Mutational study of a minibinder against 3-oxoacyl-ACP reductase

The target, 3-oxoacyl-ACP reductase from Pseudomonadota, was represented by this sequence: MRSQGSGVIITISSIAAIENYPWVTYKASKAALITLTQQLAIQNAEYGIRANVILPGLMDTPMAVDNRAQAWGQSREEVVAARNARVPLGNKMGDAWDVANAALFLASDEARFITGVSLPVDGGMSCRVG

The starting design was a minibinder of 63 residues: MKFSEEEKEKLIKEAKEIFREVLGNESKEPVDAFIFEDEKGNVFVFLFASDGTVYLIRVKASQ

Computed backbone of the complex, before any changes:
Amino acid sequence: MRSQGSGVIITISSIAAIENYPWVTYKASKAALITLTQQLAIQNAEYGIRANVILPGLMDTPMAVDNRAQAWGQSREEVVAARNARVPLGNKMGDAWDVANAALFLASDEARFITGVSLPVDGGMSCRVG
Amino acid sequence: MKFSEEEKEKLIKEAKEIFREVLGNESKEPVDAFIFEDEKGNVFVFLFASDGTVYLIRVKASQ
């Protein structure tokens, strides 16, 4: 990677890194990825390697939705409605493509001057105060 | 486009080498991988770590 000058690394973390979140060990691990990314970016910039991190919000995935529905005895529709209501932008959870598209942009040459950043992909959830 | 099994193994091996070079001992060994080629010919590998972290590594830049 360093000798080729074409390196791009995108890390997928979580908005738990920057918002109130009850699972403190998970939050701490995801927050560490932000500072790790900043360090990787500065240490490798002279080699043309870019390093960025994405912070997904609430996503409509089997793990996030169906597992919760089973664990809490709720229908899938009830879990979806509750999670959608928490998303400011359009009251609808994102999906895997929302994260993938952001990652592909950051990995593209169109983002050639972007390194060391954390990018929420969360429909505005992390911008909510109170 | 589909990659042959030999091509997939080579690309994943390359991504893991890049992963080790850049991240060193900072993360756990990847447990799964997925390959994606975009419309421009860039080739990416998603590496899934055991702690749930996902890394996307560009193994081939478009020209």

The site comprised a target strand running from Ser6 to Ile12 and the helices on either side. On one flank, the target's Leu33, Leu36, Leu40 and Asn44 lay near its strand residues Ile9 and Ile49. On the other, a target helix carrying Ala100, Ala103, Leu104 and Ala107 led into a polar loop of Ser108, Asp109 and Glu110. The target's N-terminal residues bordered the site.

All structures and binding outcomes described here were computed, and none was measured. Each trial mutated the best binder so far, called the reference, and was compared with it.

In trial 1, Ile18 to Leu and Leu23 to Phe, both in the binder's first helix, gave a design predicted to bind more tightly. The starting design could not be placed reliably on the target, whereas Leu18 now rested against target Ile9, and Phe23 against target Ile9, Leu36 and Leu40. A broad aromatic ring plausibly suited this aliphatic patch, although the effects of the two mutations could not be separated. Both were carried forward.

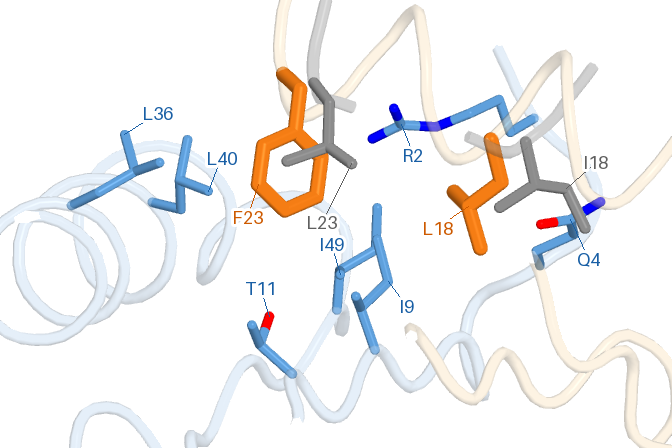
Leu23 to Phe and Ile18 to Leu are shown with target Ile9, Leu36, Leu40 and Ile49, with old side chains in gray, new ones in orange and target residues in blue. Throughout, dashed lines are the polar contacts of just the one model drawn; the discussion ignores those that don't recur across predictions.

Trial 2 changed Val43 to Ile in the binder's second strand and left predicted binding about the same. Neither side chain made a persistent contact with the target, so the extra carbon apparently had nothing to add to the interface. Val43 was kept.

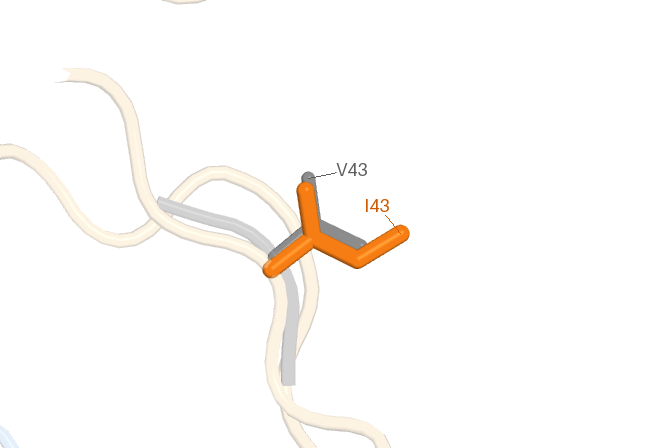
Val43 to Ile is shown, with no target residue near enough to be drawn.

Trial 3, Ala61 to Lys near the binder's C terminus, also made no appreciable difference to predicted binding. The alanine had grazed target Ser6, while the lysine formed a salt bridge with target Asp109. Charge pairs at a surface often gain little because both partners must give up water, which may have applied here. The mutation was not adopted.

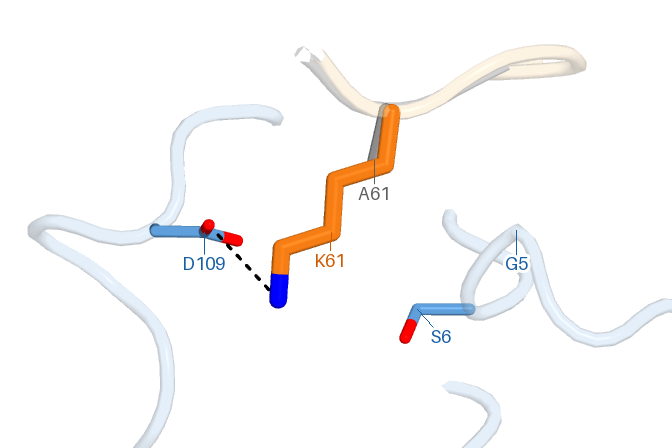
Ala61 to Lys is shown with target Gly5, Ser6 and Asp109.

Trial 4 combined Glu21 to Val, Phe23 to Tyr and Phe44 to Tyr, and the variant was predicted to bind more weakly. In the binder's helix, Val21 still lay against target Arg2, and Tyr23 kept the phenylalanine's contacts while adding a hydrogen bond to target Thr11. In the second strand, Tyr44 still met target Leu104 and Ala107. Burying hydroxyl groups among nonpolar residues may have cost more than the hydrogen bond returned, but the loss of the glutamate could also have mattered. All three were discarded.

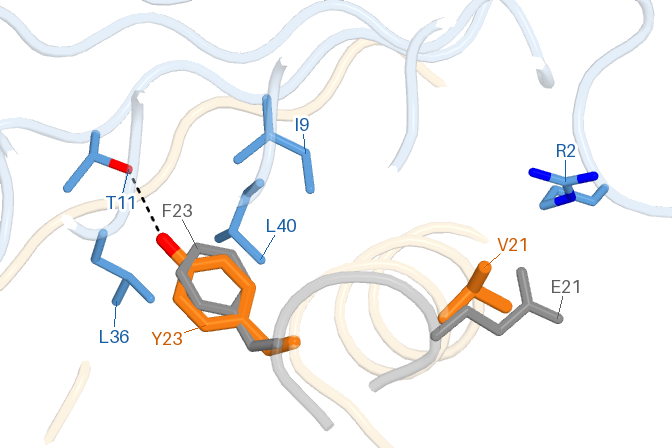
Phe23 to Tyr and Glu21 to Val are shown with target Arg2, Ile9, Thr11, Leu36 and Leu40.

Tighter binding was predicted in trial 5 for Phe46 to Trp, in the second strand. The phenylalanine had made no lasting contact with the target, whereas the larger indole reached target Ala100 and Ala103. Alanines leave room on a helix surface for a flat ring, and this packing appeared to outweigh losses elsewhere, including hydrogen bonds from binder Thr53 to target Lys30 and from binder Arg58 to the backbone of target Ala107. Trp46 joined the reference.

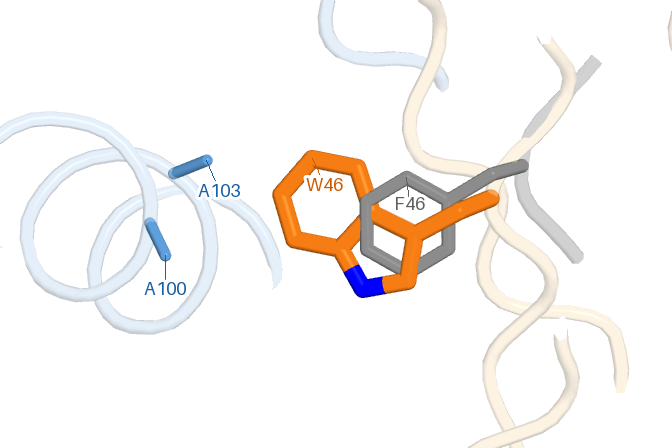
Phe46 to Trp is shown with target Ala100 and Ala103.

In trial 6, the loop mutation Pro30 to Val was predicted to make the design bind more tightly. Neither residue engaged the target consistently, and binder Leu18 lost contact with target Gly7 and Ile49, so the contacts did not explain the gain. Removing proline's constraint on the backbone may have let the loop settle differently. Val30 was retained.

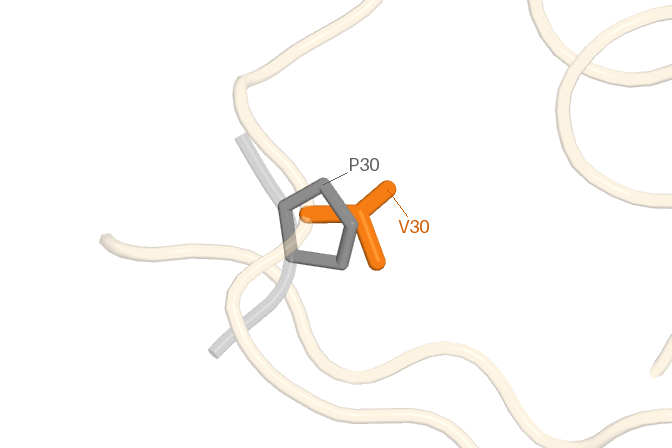
Pro30 to Val is shown, with no target residue within drawing distance.

Trial 7 introduced Phe19 to Leu and Val22 to Ile in the helix and Glu26 to Ala in the following loop, and weaker binding was predicted. Position 19 lost a marginal contact with target Ile9. Ile22 kept the valine's packing against target Ile9, Leu40 and Ile49 but not Asn44, and Ala26 only brushed target Leu36, on which the glutamate had rested. Poorer packing along this flank was a likely cause, despite a new salt bridge from binder Asp51 to target Lys30. The reference was unchanged.

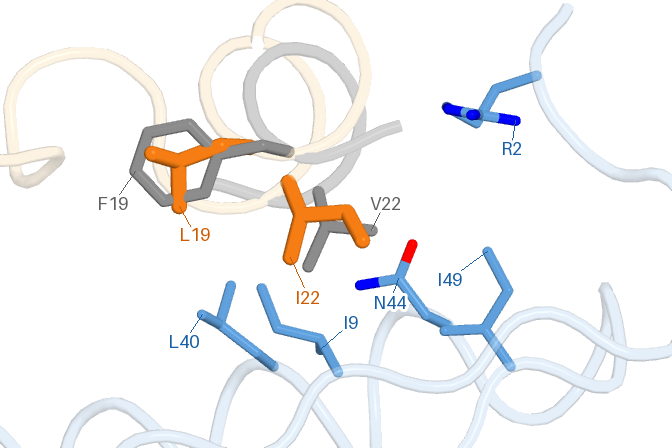
Val22 to Ile and Phe19 to Leu are shown with target Arg2, Ile9, Leu40, Asn44 and Ile49.

With Tyr55 to Asn in the third strand, the design of trial 8 was predicted to bind more weakly. The tyrosine had lain against target Thr11, and the asparagine both touched that residue and hydrogen-bonded to it. The new bond apparently did not make up for the ring, which offers more surface and generally favors strand structure more than asparagine does. Tyr55 stayed.

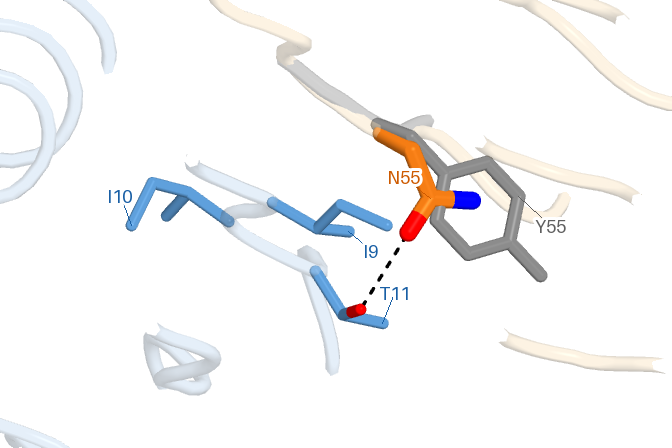
Tyr55 to Asn is shown with target Ile9, Ile10 and Thr11.

Trial 9 paired Lys40 to Arg, in a loop, with Val54 to Ile, in the third strand, and predicted binding was essentially unchanged. Arg40 turned a glancing contact with target Glu110 into a salt bridge. Ile54 reproduced the valine's packing and backbone hydrogen bonding with target Ile12. As in trial 3, an added charge pair brought no evident net benefit, and neither mutation was kept from this trial.

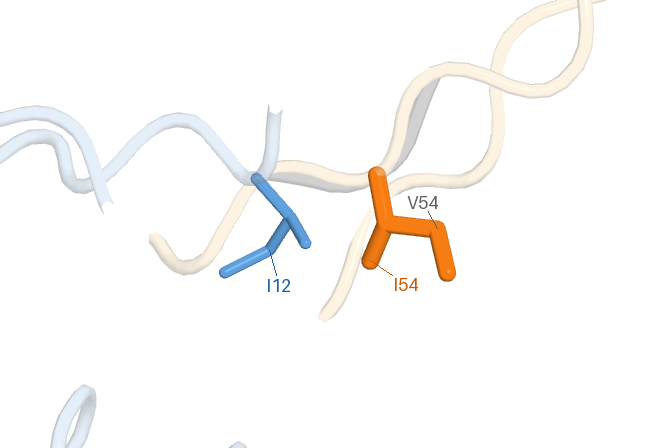
Val54 to Ile is shown with target Ile12.

In trial 10, Lys40 to Arg was combined with Phe44 to Asn and Ile57 to Val, and the design was predicted to bind more tightly. Arg40 again paired with target Glu110 and now also lay against target Ser108. Asn44 only skimmed target Leu104 and Ala107, where the phenylalanine had packed, and Val57 in the third strand preserved the contact with target Ile9. Binder Asp38 gained contact with target Leu104, and binder Arg58 regained its hydrogen bond to the backbone of target Ala107. A smaller residue at 44 may have let its neighbors approach the target, but no mutation could be credited alone. All three entered the reference.

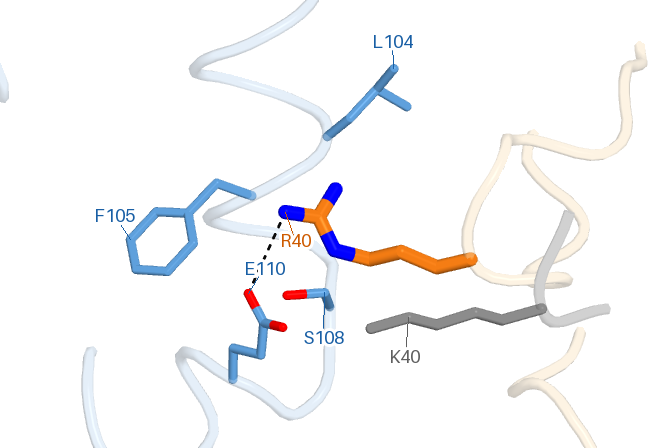
Lys40 to Arg is shown with target Leu104, Phe105, Ser108 and Glu110, with the old binder laid onto the new pose.

Trial 11 changed Leu56 to Ala in the third strand, and the variant was predicted to bind far more weakly. The leucine had paired through its backbone with target Ile10 while its side chain met target Ala103 and Leu104. With alanine, the binder could no longer be placed reliably. Since alanine can form the same backbone bonds, the leucine side chain probably anchored the strand pairing, and it was kept.

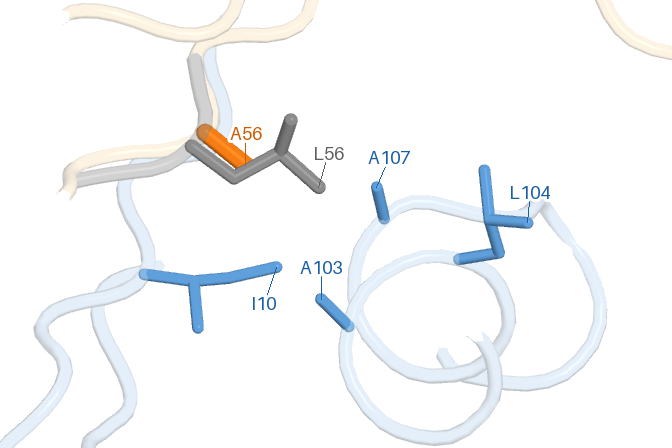
Leu56 to Ala is shown with target Ile10, Ala103, Leu104 and Ala107.

Asp38 to Val, in the first strand, and Val54 to Ile together weakened predicted binding in trial 12. Val38 lost the aspartate's contact with target Leu104, while position 54 held target Ile12 as before. Binder Arg40 also slipped off target Ser108, and binder Leu18 off target Ile9. The lost contact made position 38 the likelier cause, though it was not tested alone. Neither mutation was adopted.

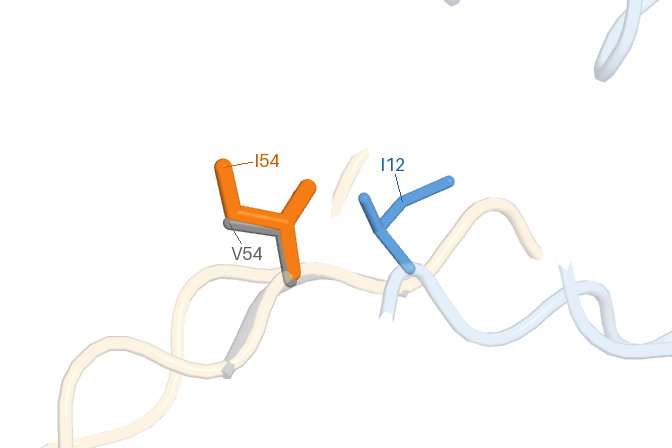
Val54 to Ile is shown beside target Ile12.

Trial 13 made the mutations Glu21 to Trp and Leu56 to Trp, giving a design predicted to bind more weakly. Trp21 lay against target Met1 and Arg2, which the glutamate had hardly reached. Trp56 kept the leucine's interactions and added packing against target Ile10 and Ala100. However, binder Trp46 lost target Ala100, and binder Arg58 no longer rested on target Ala107. The indole at 56 may have crowded its neighbors, although a cost at 21 could not be excluded. The reference stood.

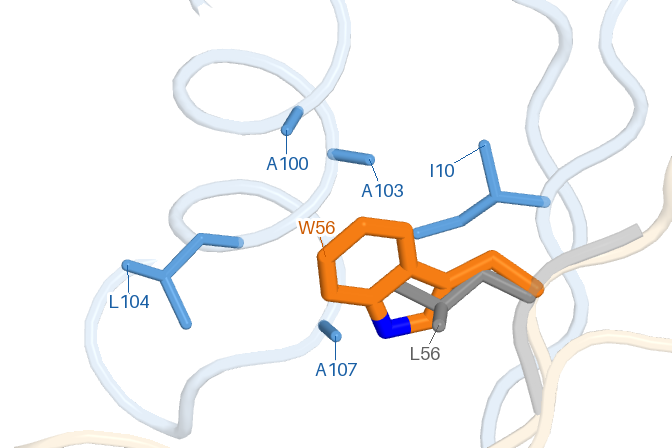
Leu56 to Trp is shown with target Ile10, Ala100, Ala103, Leu104 and Ala107.

In trial 14, the loop mutation Lys28 to Trp led to weaker predicted binding. The lysine had lightly touched target Leu33, but the tryptophan found no stable partner. Contacts of binder Glu26 with target Leu36 and of binder Asp38 with target Leu104 were also lost. The large ring seemed to disturb the fit without adding packing of its own, and it was rejected.

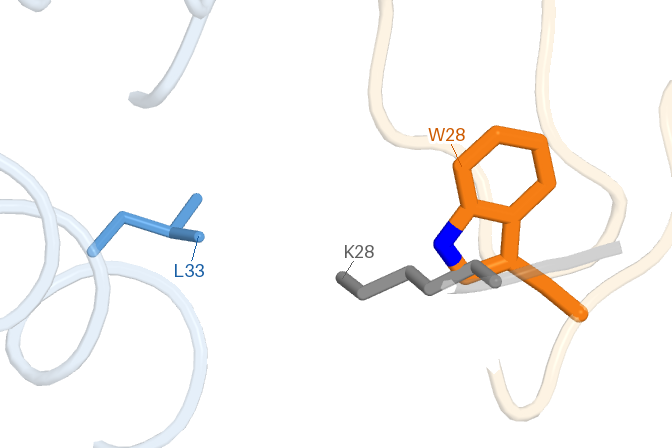
Lys28 to Trp is shown with target Leu33.

Trial 15 combined Ser27 to Pro, Asn42 to Asp and Asn44 to Phe, and the design was predicted to bind more weakly. Loop position 27 had no sustained target contact either way. In the second strand, Asp42 replaced a faint contact with target Ser108 by a negative charge near target Asp109. Phe44 recovered its packing against target Leu104 and Ala107, while binder Asp38 and Arg40 lost theirs against target Leu104 and Ser108, respectively. Charge repulsion, bulk at 44 and a stiffer loop were all possible causes, and none of the mutations was kept.

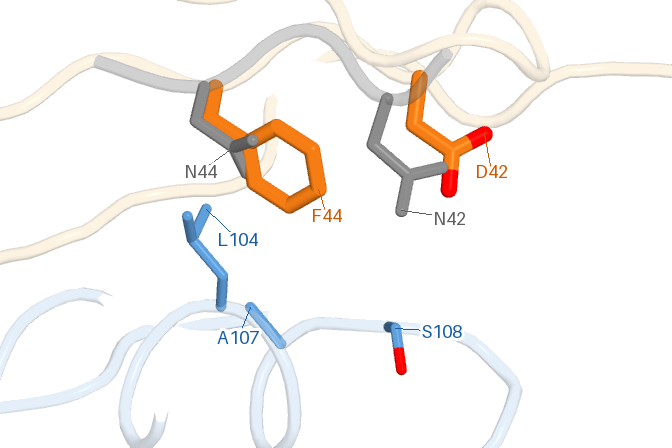
Asn44 to Phe and Asn42 to Asp are shown with target Leu104, Ala107 and Ser108.

Weaker binding was predicted for Arg40 to Leu in trial 16. The leucine lost both the salt bridge with target Glu110 and the packing against target Ser108, and made no steady contact in their place. Together with the little difference seen when arginine replaced lysine in trial 9, this suggested that a long, positively charged side chain suited the target's acidic loop. Arg40 remained.

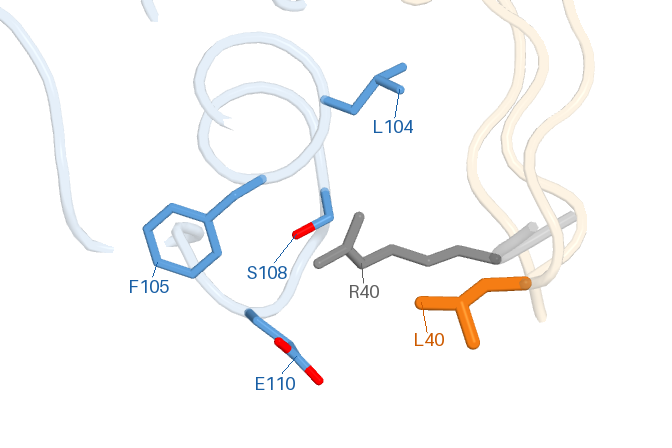
Arg40 to Leu is shown with target Leu104, Phe105, Ser108 and Glu110.

Trial 17 joined Ile35 to Ala, in the first strand, with Val54 to Ile, and the variant was predicted to bind more tightly. Position 35 had no persistent target contact before or after, and Ile54 met target Ile12 just as the valine had, so the contacts offered no explanation. Because Ile54 had appeared without a net gain in trials 9 and 12, the benefit may have come from Ala35 or from the combination. Both were carried forward.

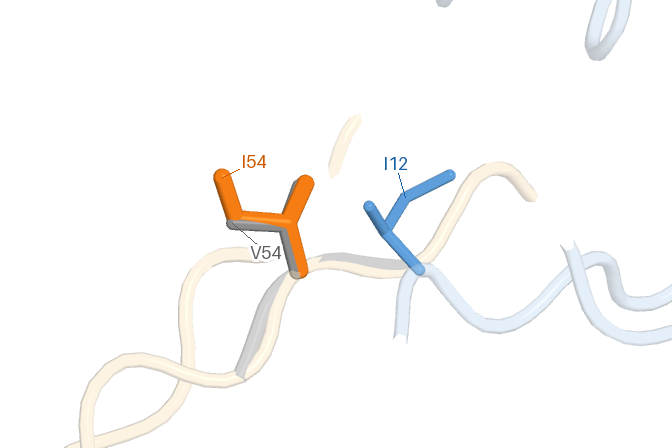
Val54 to Ile is shown next to target Ile12.

In trial 18, Asn44 to Trp produced a design predicted to bind far more weakly. The asparagine had made only light contact with target Leu104 and Ala107, and with tryptophan no reliable binding arrangement was found. Limited room was the likely reason, in keeping with the direction of trials 4, 10 and 15, in which this position had changed alongside others. Asn44 was retained.

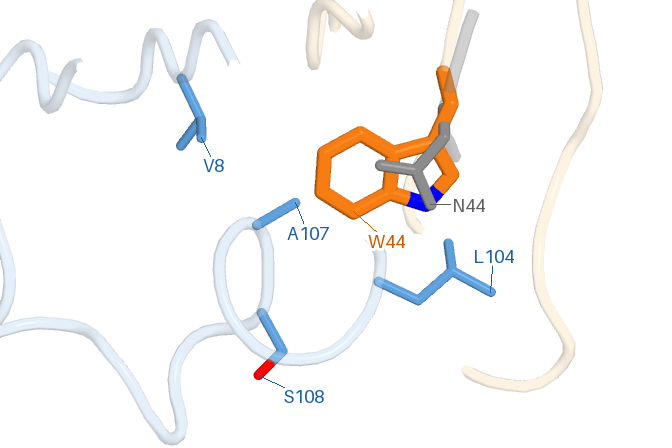
Asn44 to Trp is shown with target Val8, Leu104, Ala107 and Ser108.

The best design overall was that of trial 17, which had a confidently modelled interface and was predicted to bind far more tightly than the start. Its new residues were Leu18, Phe23, Val30, Ala35, Arg40, Asn44, Trp46, Ile54 and Val57.

Its sequence was: MKFSEEEKEKLIKEAKELFREVFGNESKEVVDAFAFEDERGNVNVWLFASDGTIYLVRVKASQ

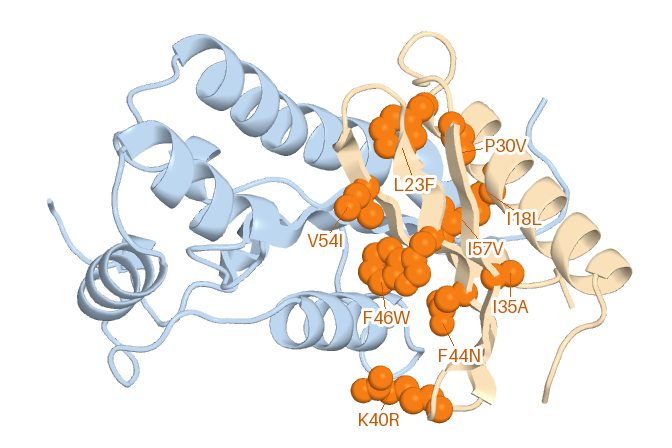
The whole final complex is shown with the target in pale blue, the binder in pale orange and the side chains that differ from the start as orange spheres.

Taken together, the predictions favored a binder that paired a strand with the target's strand and covered both flanks. Binder Ile54, Leu56, Arg58 and Lys60 formed backbone hydrogen bonds with target Ile12, Ile10, Val8 and Ser6, respectively. Along this binder strand, a medium-sized hydrophobic leucine was favored at 56 and an aromatic tyrosine at 55. On one flank, the binder's nonpolar Leu18, Val22 and Phe23 covered the patch around target Ile9, Leu36, Leu40 and Ile49. On the other, the predictions favored a large ring at binder position 46 to reach target Ala100, but a small residue at 44, with binder Phe36 and Asp38 lying against target Leu104. At the acidic loop, binder Arg40 paired with target Glu110, and binder Arg58 and Lys60 with target Asp109.

The predictions argued most strongly against shrinking binder Leu56 to alanine or placing tryptophan at 44. They also disfavored asparagine at 55, leucine in place of the charge at 40, and tryptophan at 28. Less certainly, because other mutations accompanied them, they disfavored tryptophan at 56, tyrosine at 23 or 44, valine at 38 and a negative charge near target Asp109. An extra hydrogen bond or salt bridge did not ensure tighter predicted binding, which appeared to depend more on matching each side chain to the space available.